# A helical minibinder against a DUF4065 domain-containing protein

The starting design is a 64-residue minibinder whose four helices lie against a largely helical surface of a DUF4065 domain-containing protein from Bacillota.

Target sequence: MEAYSNIGEVANWFIAHDQNITPKKLQKLLYYAYAWSLVFFNEDVTELDNRLFQADFQAWVHGPVNPSIYEKYKHFGYNVITRPNHAADVLVGNPDLLDLLEQVESVYGQYDGNSLERLTHSEAPWQKARGNARPLDSSNALISDVDMYNYYGQLLGD

Starting binder sequence: MRRSIRSLREWAKRFNMAGIVKDVSERYVRNTVRYIREHPEEKEEILREVAAETAEEVERAFRA

Predicted structure:
């Protein structure tokens, strides 16, 4: 298994390059970057050896969440994360990773965290991890890498 | 050979991503109203848990 970065460095990149990123929006952008990395960096669902970073996403009430990123940024609440003078150089010298982040930001970054939450609720990976949970049931169920690969991969029409 | 990363932007344009997000948001409100009608005892907790703007959308749709 090869992780090309870590979730903290990717988070710093999104904070530096997104205009109005809240903790909820950050989680969703990290989730989509991770999920699309499974699609773009692998050729076979049985061998998902390559990924953007090594991290789990849990199927929380409000969509996919990485708990360590939650703890790190929760003090901003619903506000824009204000991290002045922090530039993320996380992916200097790796053009494929930088291209992935830029495309995720271009496609998803124009939407706020609430819109992205609603989008993840409509997608199979989160739904399958929720299983029979009621809308407000808390859950720490992991969102499956295989489910992410299959769902997002089929959107490309291969 | 790995898939081209550049195809994500092309997919988003071809399938009208803005339209998808709008439709998903409208469906989310409708489903929330339907759930509350089936579980009226949960209404206050649900409206407390969603964003304030979403709570207003649900309240308007619920009264319609």
């Amino acid at each position: 298994m090869e992780a090309y970065s870590n979730i903290g460095e990717v988070a710093n990149w999104f904070i530096a390059h997104d205009q109005n990123i809240t903790p909820k929006k950050l989680q969703k952008l990290l989730y989509y970057a991770y999920a699309w990395s499974l699609v773009f960096f692998n050729e076979d669902v049985t061998e998902l050896d390559n990924r953007l970073f090594q991290a789990d996403f849990q199927a929380w009430v409000h969509g996919p969440v990485n708990p360590s990123i939650y703890e790190k940024y929760k003090h901003f609440g619903y506000n824009v994360i204000t991290r002045p003078n922090h530039a993320a150089d996380v992916l200097v010298g790796n053009p494929d990773l930088l291209d992935l982040l830029e495309q995720v930001e271009s496609v998803y970054g124009q939407y706020d965290g609430n819109s992205l939450e609603r989008l993840t609720h409509s997608e199979a990976p989160w739904q399958k991890a929720r299983g029979n949970a009621r809308p407000l049931d808390s859950s720490n169920a992991l969102i499956s890498d295989v489910d992410m690969y299959n769902y997002y991969g089929q959107l490309l029409g291969d | 050979m790995r898939r081209s990363i550049r195809s994500l932007r092309e997919w988003a344009k071809r399938f009208n991503m803005a339209g998808i997000v709008k439709d998903v948001s409208e469906r989310y409100v409708r489903n929330t109203v339907r759930y509350i009608r089936e579980h009226p005892e949960e209404k206050e907790e649900i409206l407390r848990e969603v964003a304030a703007e979403t709570a207003e959308e649900v309240e308007r749709a619920f009264r319609a």

The binder's first helix sets Ile5, Leu8, Trp11 and Ala12 against a patch that includes target Phe40, Gln103, Val107 and Leu155. Its second helix runs past target Tyr111 and Leu119, its third meets target Leu136 in a loop, and its fourth offers polar groups to target Arg118. All structures and binding effects here are computed, presumably reasonable estimates rather than measurements. Each variant is made from, and compared with, the best design so far, called the parent sequence.

## The second helix and the amino-terminal region

The mutation p.Val24Ala shortens a second-helix side chain that rests against target Arg118, Leu119 and Ser122. In terms of predicted binding, it is an improvement over the parent sequence. Ala24 keeps only the contact with target Leu119, so the gain may come from relieved crowding between the helices. The mutation is carried forward.

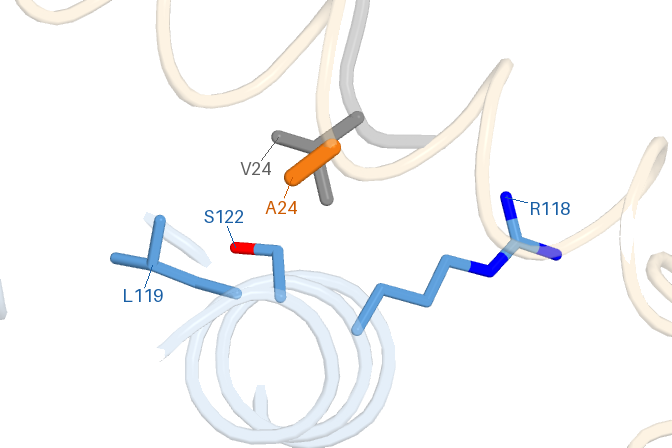
The site of p.Val24Ala, with the old side chain in gray, the new one in orange, and target Arg118, Leu119 and Ser122 in blue. Only one of the repeated predictions is pictured each time, with dashes for its possible hydrogen bonds; the text follows the consensus of the predictions, so the two can differ.

In p.Ile5Val + p.Trp11Tyr + p.Ala24Val, valine returns beside target Leu119 and two first-helix residues shrink. Binder Ile5 touches target Phe40, Asp96, Asp99, Leu100 and Gln103, while binder Trp11 lies on target Leu155 and Leu156 and hydrogen-bonds to the former's backbone. The likely effect is that binding gets much weaker. No reliable bound arrangement emerges. Losing the indole may compound the cost of restoring valine, but the contributions cannot be separated.

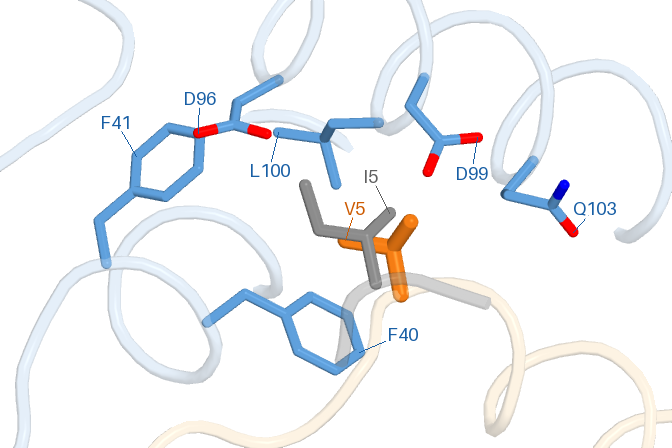
The site of p.Ile5Val, with target Phe40, Phe41, Asp96, Asp99, Leu100 and Gln103.

The variant p.Met1Tyr + p.Met17Trp + p.Ala18Leu enlarges three binder residues. Met1 makes a backbone hydrogen bond to target Glu43, Met17 nestles against target Val107, Tyr108 and Tyr111, and Ala18 grazes that last ring. The predicted outcome is a large loss of binding to the target. The binder cannot be placed with confidence, perhaps because adjacent tryptophan and leucine overfill the space near target Tyr111.

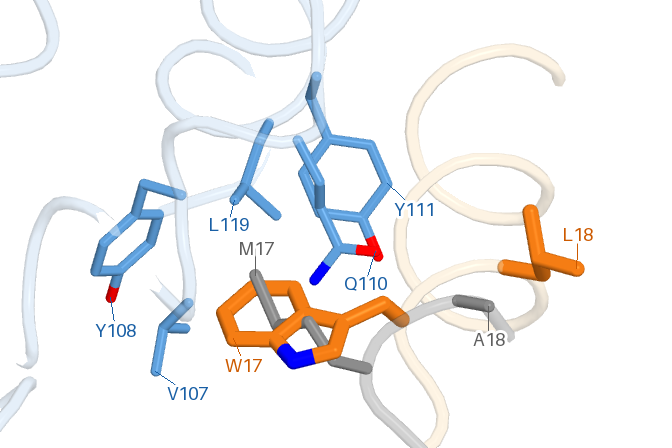
The sites of p.Met17Trp + p.Ala18Leu, with target Val107, Tyr108, Gln110, Tyr111 and Leu119.

The pair p.Arg3Asn + p.Ala51Asn alters two binder loops. Arg3 touches target Phe40 and forms a salt bridge with target Asp158, whereas Ala51 only brushes target Asn114. According to the prediction, the pair makes the binder no better or worse at holding the target. Asn3 has no lasting partner, but Asn51 settles against target Asn114 and binder Ser4 meets target Phe40. These gains may offset the losses, and the parent sequence stays.

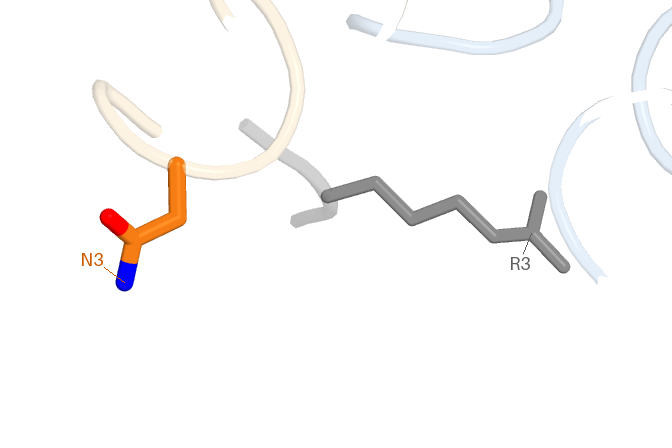
The site of p.Arg3Asn, with the old binder laid onto the new pose and no target residue near enough to draw.

The mutation p.Ile5Lys puts a charge where isoleucine contacts target Phe40, Asp96, Asp99, Leu100 and Gln103. After this change, the computed affinity for the target is about the same. Binder Lys5 finds no steady contact, even with the aspartates, and binder Arg2 loses its backbone hydrogen bond to target Glu43. This end of the binder apparently contributes less than its contacts suggest. The mutation is not kept.

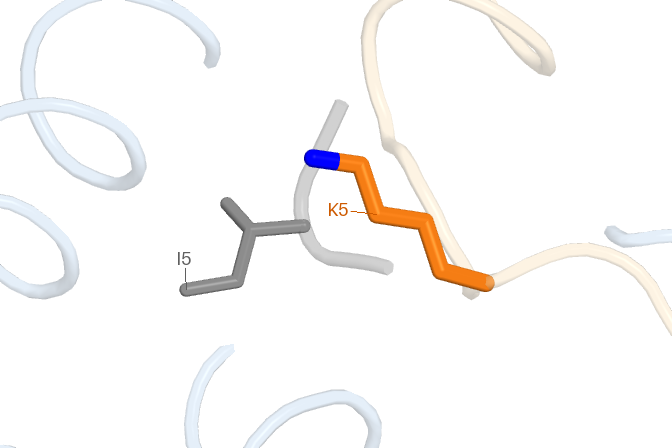
The site of p.Ile5Lys, with the old binder laid onto the new pose and no target residue within drawing range.

## Around target Tyr111 and Arg118

In p.Val21Tyr + p.Val29Arg, two valines of the binder's second helix grow larger. Val21 leans on target Tyr111, and Val29 just reaches target Arg118. In terms of predicted binding, this is a large step backward from the parent sequence. No dependable complex is modelled. Tyrosine may be too bulky for its site, and the new arginine may repel target Arg118.

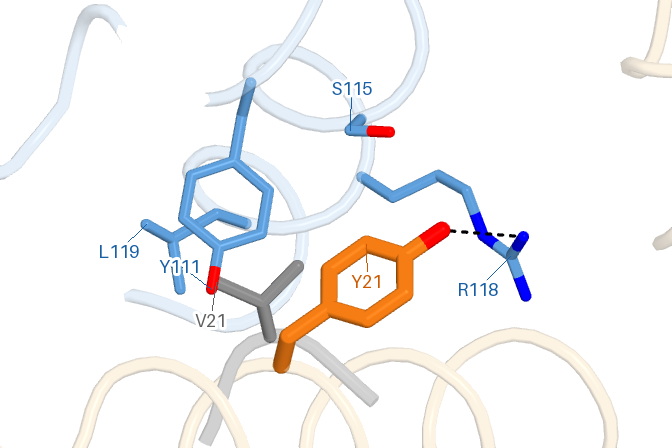
The site of p.Val21Tyr, with target Tyr111, Ser115, Arg118 and Leu119.

The variant p.Arg3His + p.Thr54Asp replaces the loop arginine that meets target Phe40 and Asp158, along with a fourth-helix threonine hydrogen-bonded to target Arg118. The likely effect is that binding gets much stronger. Binder His3 has no stable contact, but Asp54 lies against target Arg118 and forms a salt bridge with it. Binder Glu53 replaces Glu57 as another charged partner of that arginine, and binder Ser25 gains a hydrogen bond to it. This network around the positive guanidinium group plausibly explains the gain, although neither mutation is tested alone. Both are carried forward.

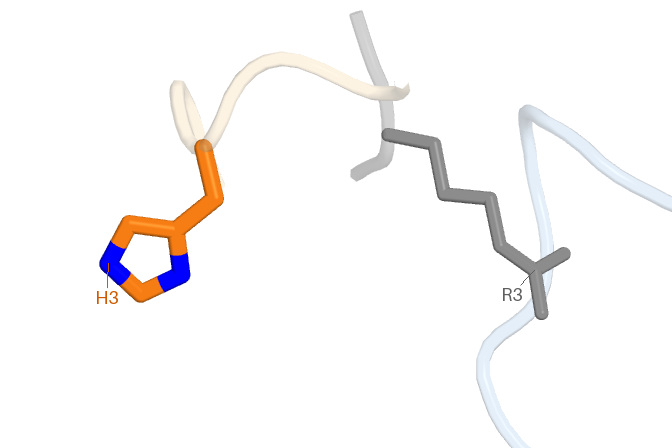
The site of p.Arg3His, with the old binder laid onto the new pose and no target residue close enough to show.

## The target's Leu136 loop and its surroundings

The variant p.Arg27Leu + p.Val33Ala + p.Glu49Asp spans the binder's second and third helices. Arg27 skims target Ser122, Val33 has no regular partner, and Glu49 hydrogen-bonds to target His62 while resting on target Leu136. The predicted outcome is no real change in binding to the target. Asp49 preserves both interactions, and the other two positions remain marginal, which probably explains the tolerance. The parent sequence is retained.

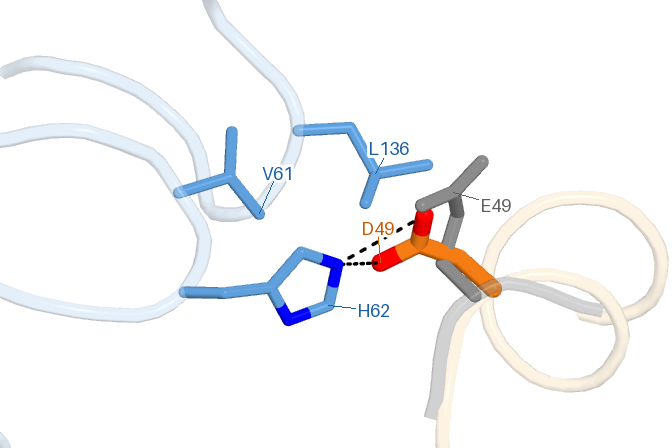
The site of p.Glu49Asp, with target Val61, His62 and Leu136.

The pair p.Ile46Tyr + p.Glu53Asp changes a third-helix isoleucine lying on target Leu136 and shortens a fourth-helix glutamate paired with target Arg118. According to the prediction, it makes the binder much worse at holding the target. Tyrosine still meets the leucine, but binder Asp53 loses the salt bridge and merely grazes target Asn114. Binder Asp54 gives up its packing against target Arg118 and approaches the like charge of target Glu117. Disruption of the acidic network is a plausible cause, even though binder Glu57 regains its salt bridge.

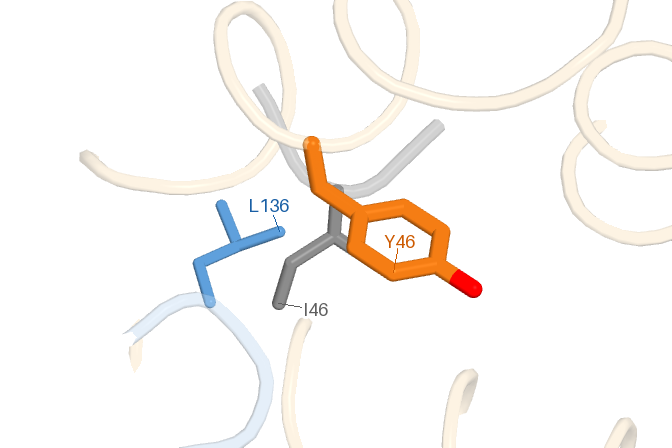
The site of p.Ile46Tyr, with target Leu136.

The mutation p.Glu45Arg reverses the charge of another third-helix residue touching target Leu136. After this change, the expected affinity for the target is lower. Arginine touches the same leucine, so the contacts do not explain the loss.

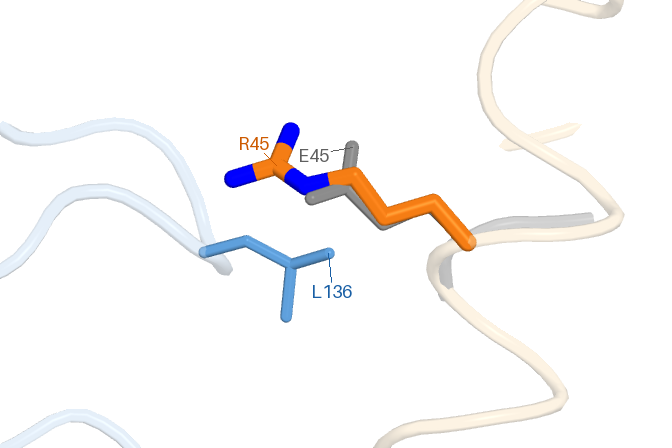
The site of p.Glu45Arg, with target Leu136.

## The target surface from Val107 to Leu119

The mutation p.Ala51Thr enlarges a binder loop residue in glancing contact with target Asn114 and Arg118. In terms of modelled binding, it is a step backward from the parent sequence. Threonine settles on target Asn114, but target Arg118 loses its hydrogen bond with binder Ser25, its salt bridge with binder Glu53 and its packing with binder Asp54. Since asparagine is tolerated here in an earlier combination, the trouble may be threonine's branching near the backbone or the sensitivity of the newer network.

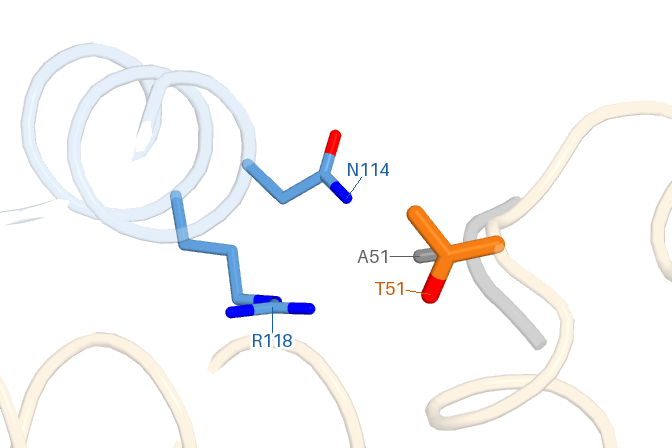
The site of p.Ala51Thr, with target Asn114 and Arg118.

The variant p.Ser7Thr + p.Val21Tyr alters a first-helix serine with no steady partner and the valine against target Tyr111. The likely effect is that binding gets far weaker. No trustworthy bound position is found. Both variants containing binder Tyr21 end this way, which suggests, without isolating the mutation, that the site lacks room for the ring.

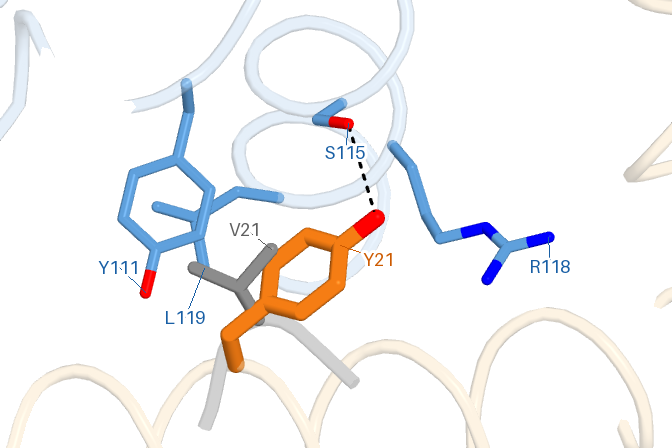
The site of p.Val21Tyr, among target Tyr111, Ser115, Arg118 and Leu119.

In p.Met17Phe + p.Ser25Ala + p.Glu45Arg, three contacting binder residues change. Met17 lies against target Val107, Tyr108 and Tyr111, Ser25 hydrogen-bonds to target Arg118, and Glu45 touches target Leu136. The predicted outcome is a gain in binding to the target. Phe17 keeps methionine's partners and also reaches target Leu119, while Arg45 stays on target Leu136. Ala25 gives up serine's hydrogen bond, and binder Ala18 loses a backbone hydrogen bond to target Tyr111. Because p.Glu45Arg alone is unfavorable, better hydrophobic filling by phenylalanine is an attractive explanation, though Ala25 may contribute. All three mutations are carried forward.

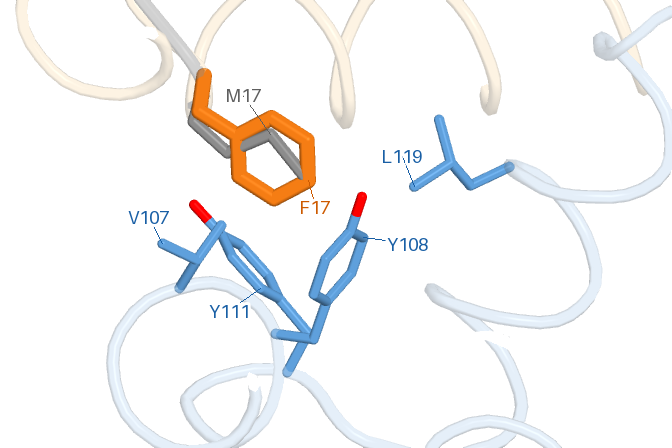
The site of p.Met17Phe, with target Val107, Tyr108, Tyr111 and Leu119.

## The first helix, with sites in the third and fourth

The mutation p.Ser7Ala removes a hydroxyl from a residue that lightly touches target Phe40 and Leu156. According to the prediction, it leaves the binder no better or worse at holding the target. Binder Ala7 now rests on target Leu156, and binder Leu8 reaches target Tyr108. These additions seem too modest to matter, and serine stays.

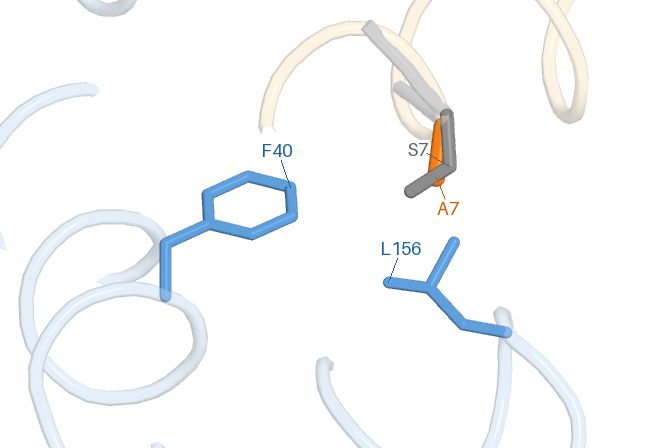
The site of p.Ser7Ala, with target Phe40 and Leu156.

The pair p.Arg6Gly + p.Ile46Tyr replaces a first-helix arginine that brushes target Gln103 and the isoleucine on target Leu136. After these changes, the computed affinity for the target is much lower. Both local contacts persist, but target Arg118 trades its salt bridge with binder Glu53 for one with Glu57 and loses its packing with binder Asp54. The earlier Tyr46 variant shows the same shift, so the ring may displace the fourth helix. Glycine may also destabilize the first.

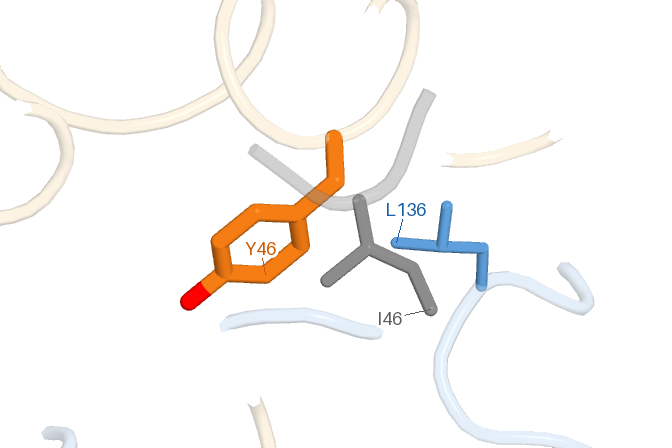
The site of p.Ile46Tyr, beside target Leu136.

The variant p.Arg6Gly + p.Ile46Tyr + p.Glu49Ser repeats that pair and also shortens a glutamate lying on target Leu136. In terms of predicted binding, it is a large step backward from the parent sequence. Binder Ser49 makes a backbone hydrogen bond to target His62, binder Glu42 joins Tyr46 on target Leu136, and binder Arg2 pairs with target Asp158. Yet the same rearrangement occurs around target Arg118, and the new contacts apparently cannot compensate.

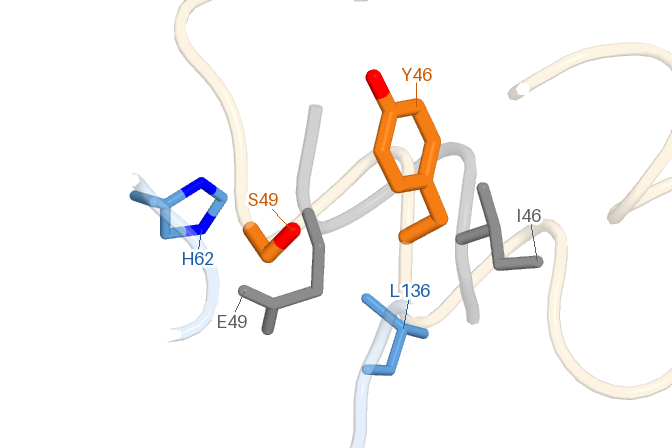
The sites of p.Ile46Tyr + p.Glu49Ser, with target His62 and Leu136.

The pair p.Arg9Ile + p.Asp54Gln removes two binder charges. Arg9 lies along target Gln103, makes a backbone hydrogen bond to it and also hydrogen-bonds to target Ser106, while Asp54 forms a salt bridge with target Arg118. The likely effect is that binding gets much weaker. No convincing complex is obtained. Isoleucine cannot make side-chain hydrogen bonds and glutamine cannot form an ion pair, so either mutation could be responsible.

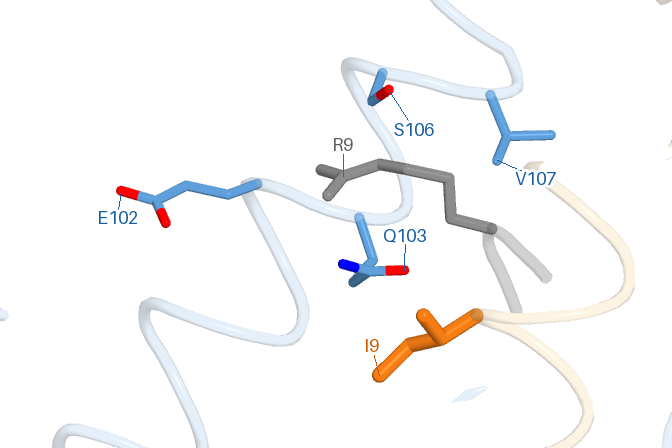
The site of p.Arg9Ile, with the variant laid onto the earlier design's pose beside target Glu102, Gln103, Ser106 and Val107.

## The interface as a whole

The best design carries p.Arg3His + p.Met17Phe + p.Val24Ala + p.Ser25Ala + p.Glu45Arg + p.Thr54Asp. It is predicted to bind far better than the starting design, and its interface is modelled with confidence.

Final binder sequence: MRHSIRSLREWAKRFNFAGIVKDAAERYVRNTVRYIREHPEEKERILREVAAEDAEEVERAFRA

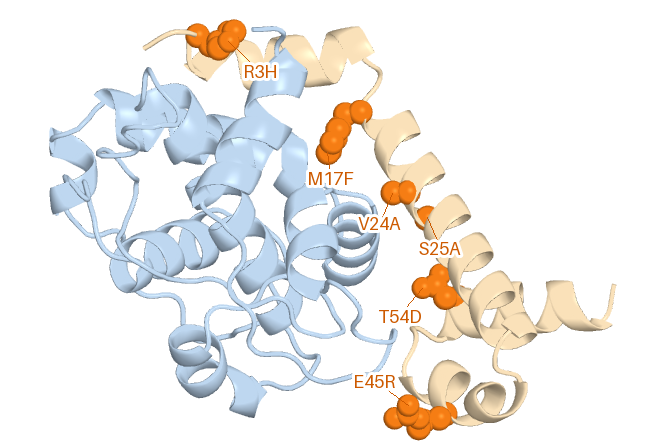
The whole final complex, with the target in pale blue, the binder in pale orange, and side chains that differ from the start as orange spheres.

The predictions favor a binder that meets target Arg118 with well-placed acids, namely glutamate at binder position 53 and aspartate at 54. Along the binder's second helix they favor hydrophobic side chains of graded size: phenylalanine at 17 among target Val107, Tyr108, Tyr111 and Leu119, valine at 21, and alanine at 24. Binder Ile46 suits the contact with target Leu136. Binder Leu8, Arg9 and Trp11 hold the first helix against the target in the model, although their separate contributions are untested, while positions 5 and 7 tolerate lysine and alanine respectively.

The predictions disfavor variants with tyrosine at binder position 21 or 46, tryptophan and leucine together at 17 and 18, or threonine at 51. Above all, they argue against adding peripheral contacts at the expense of the acidic network around target Arg118.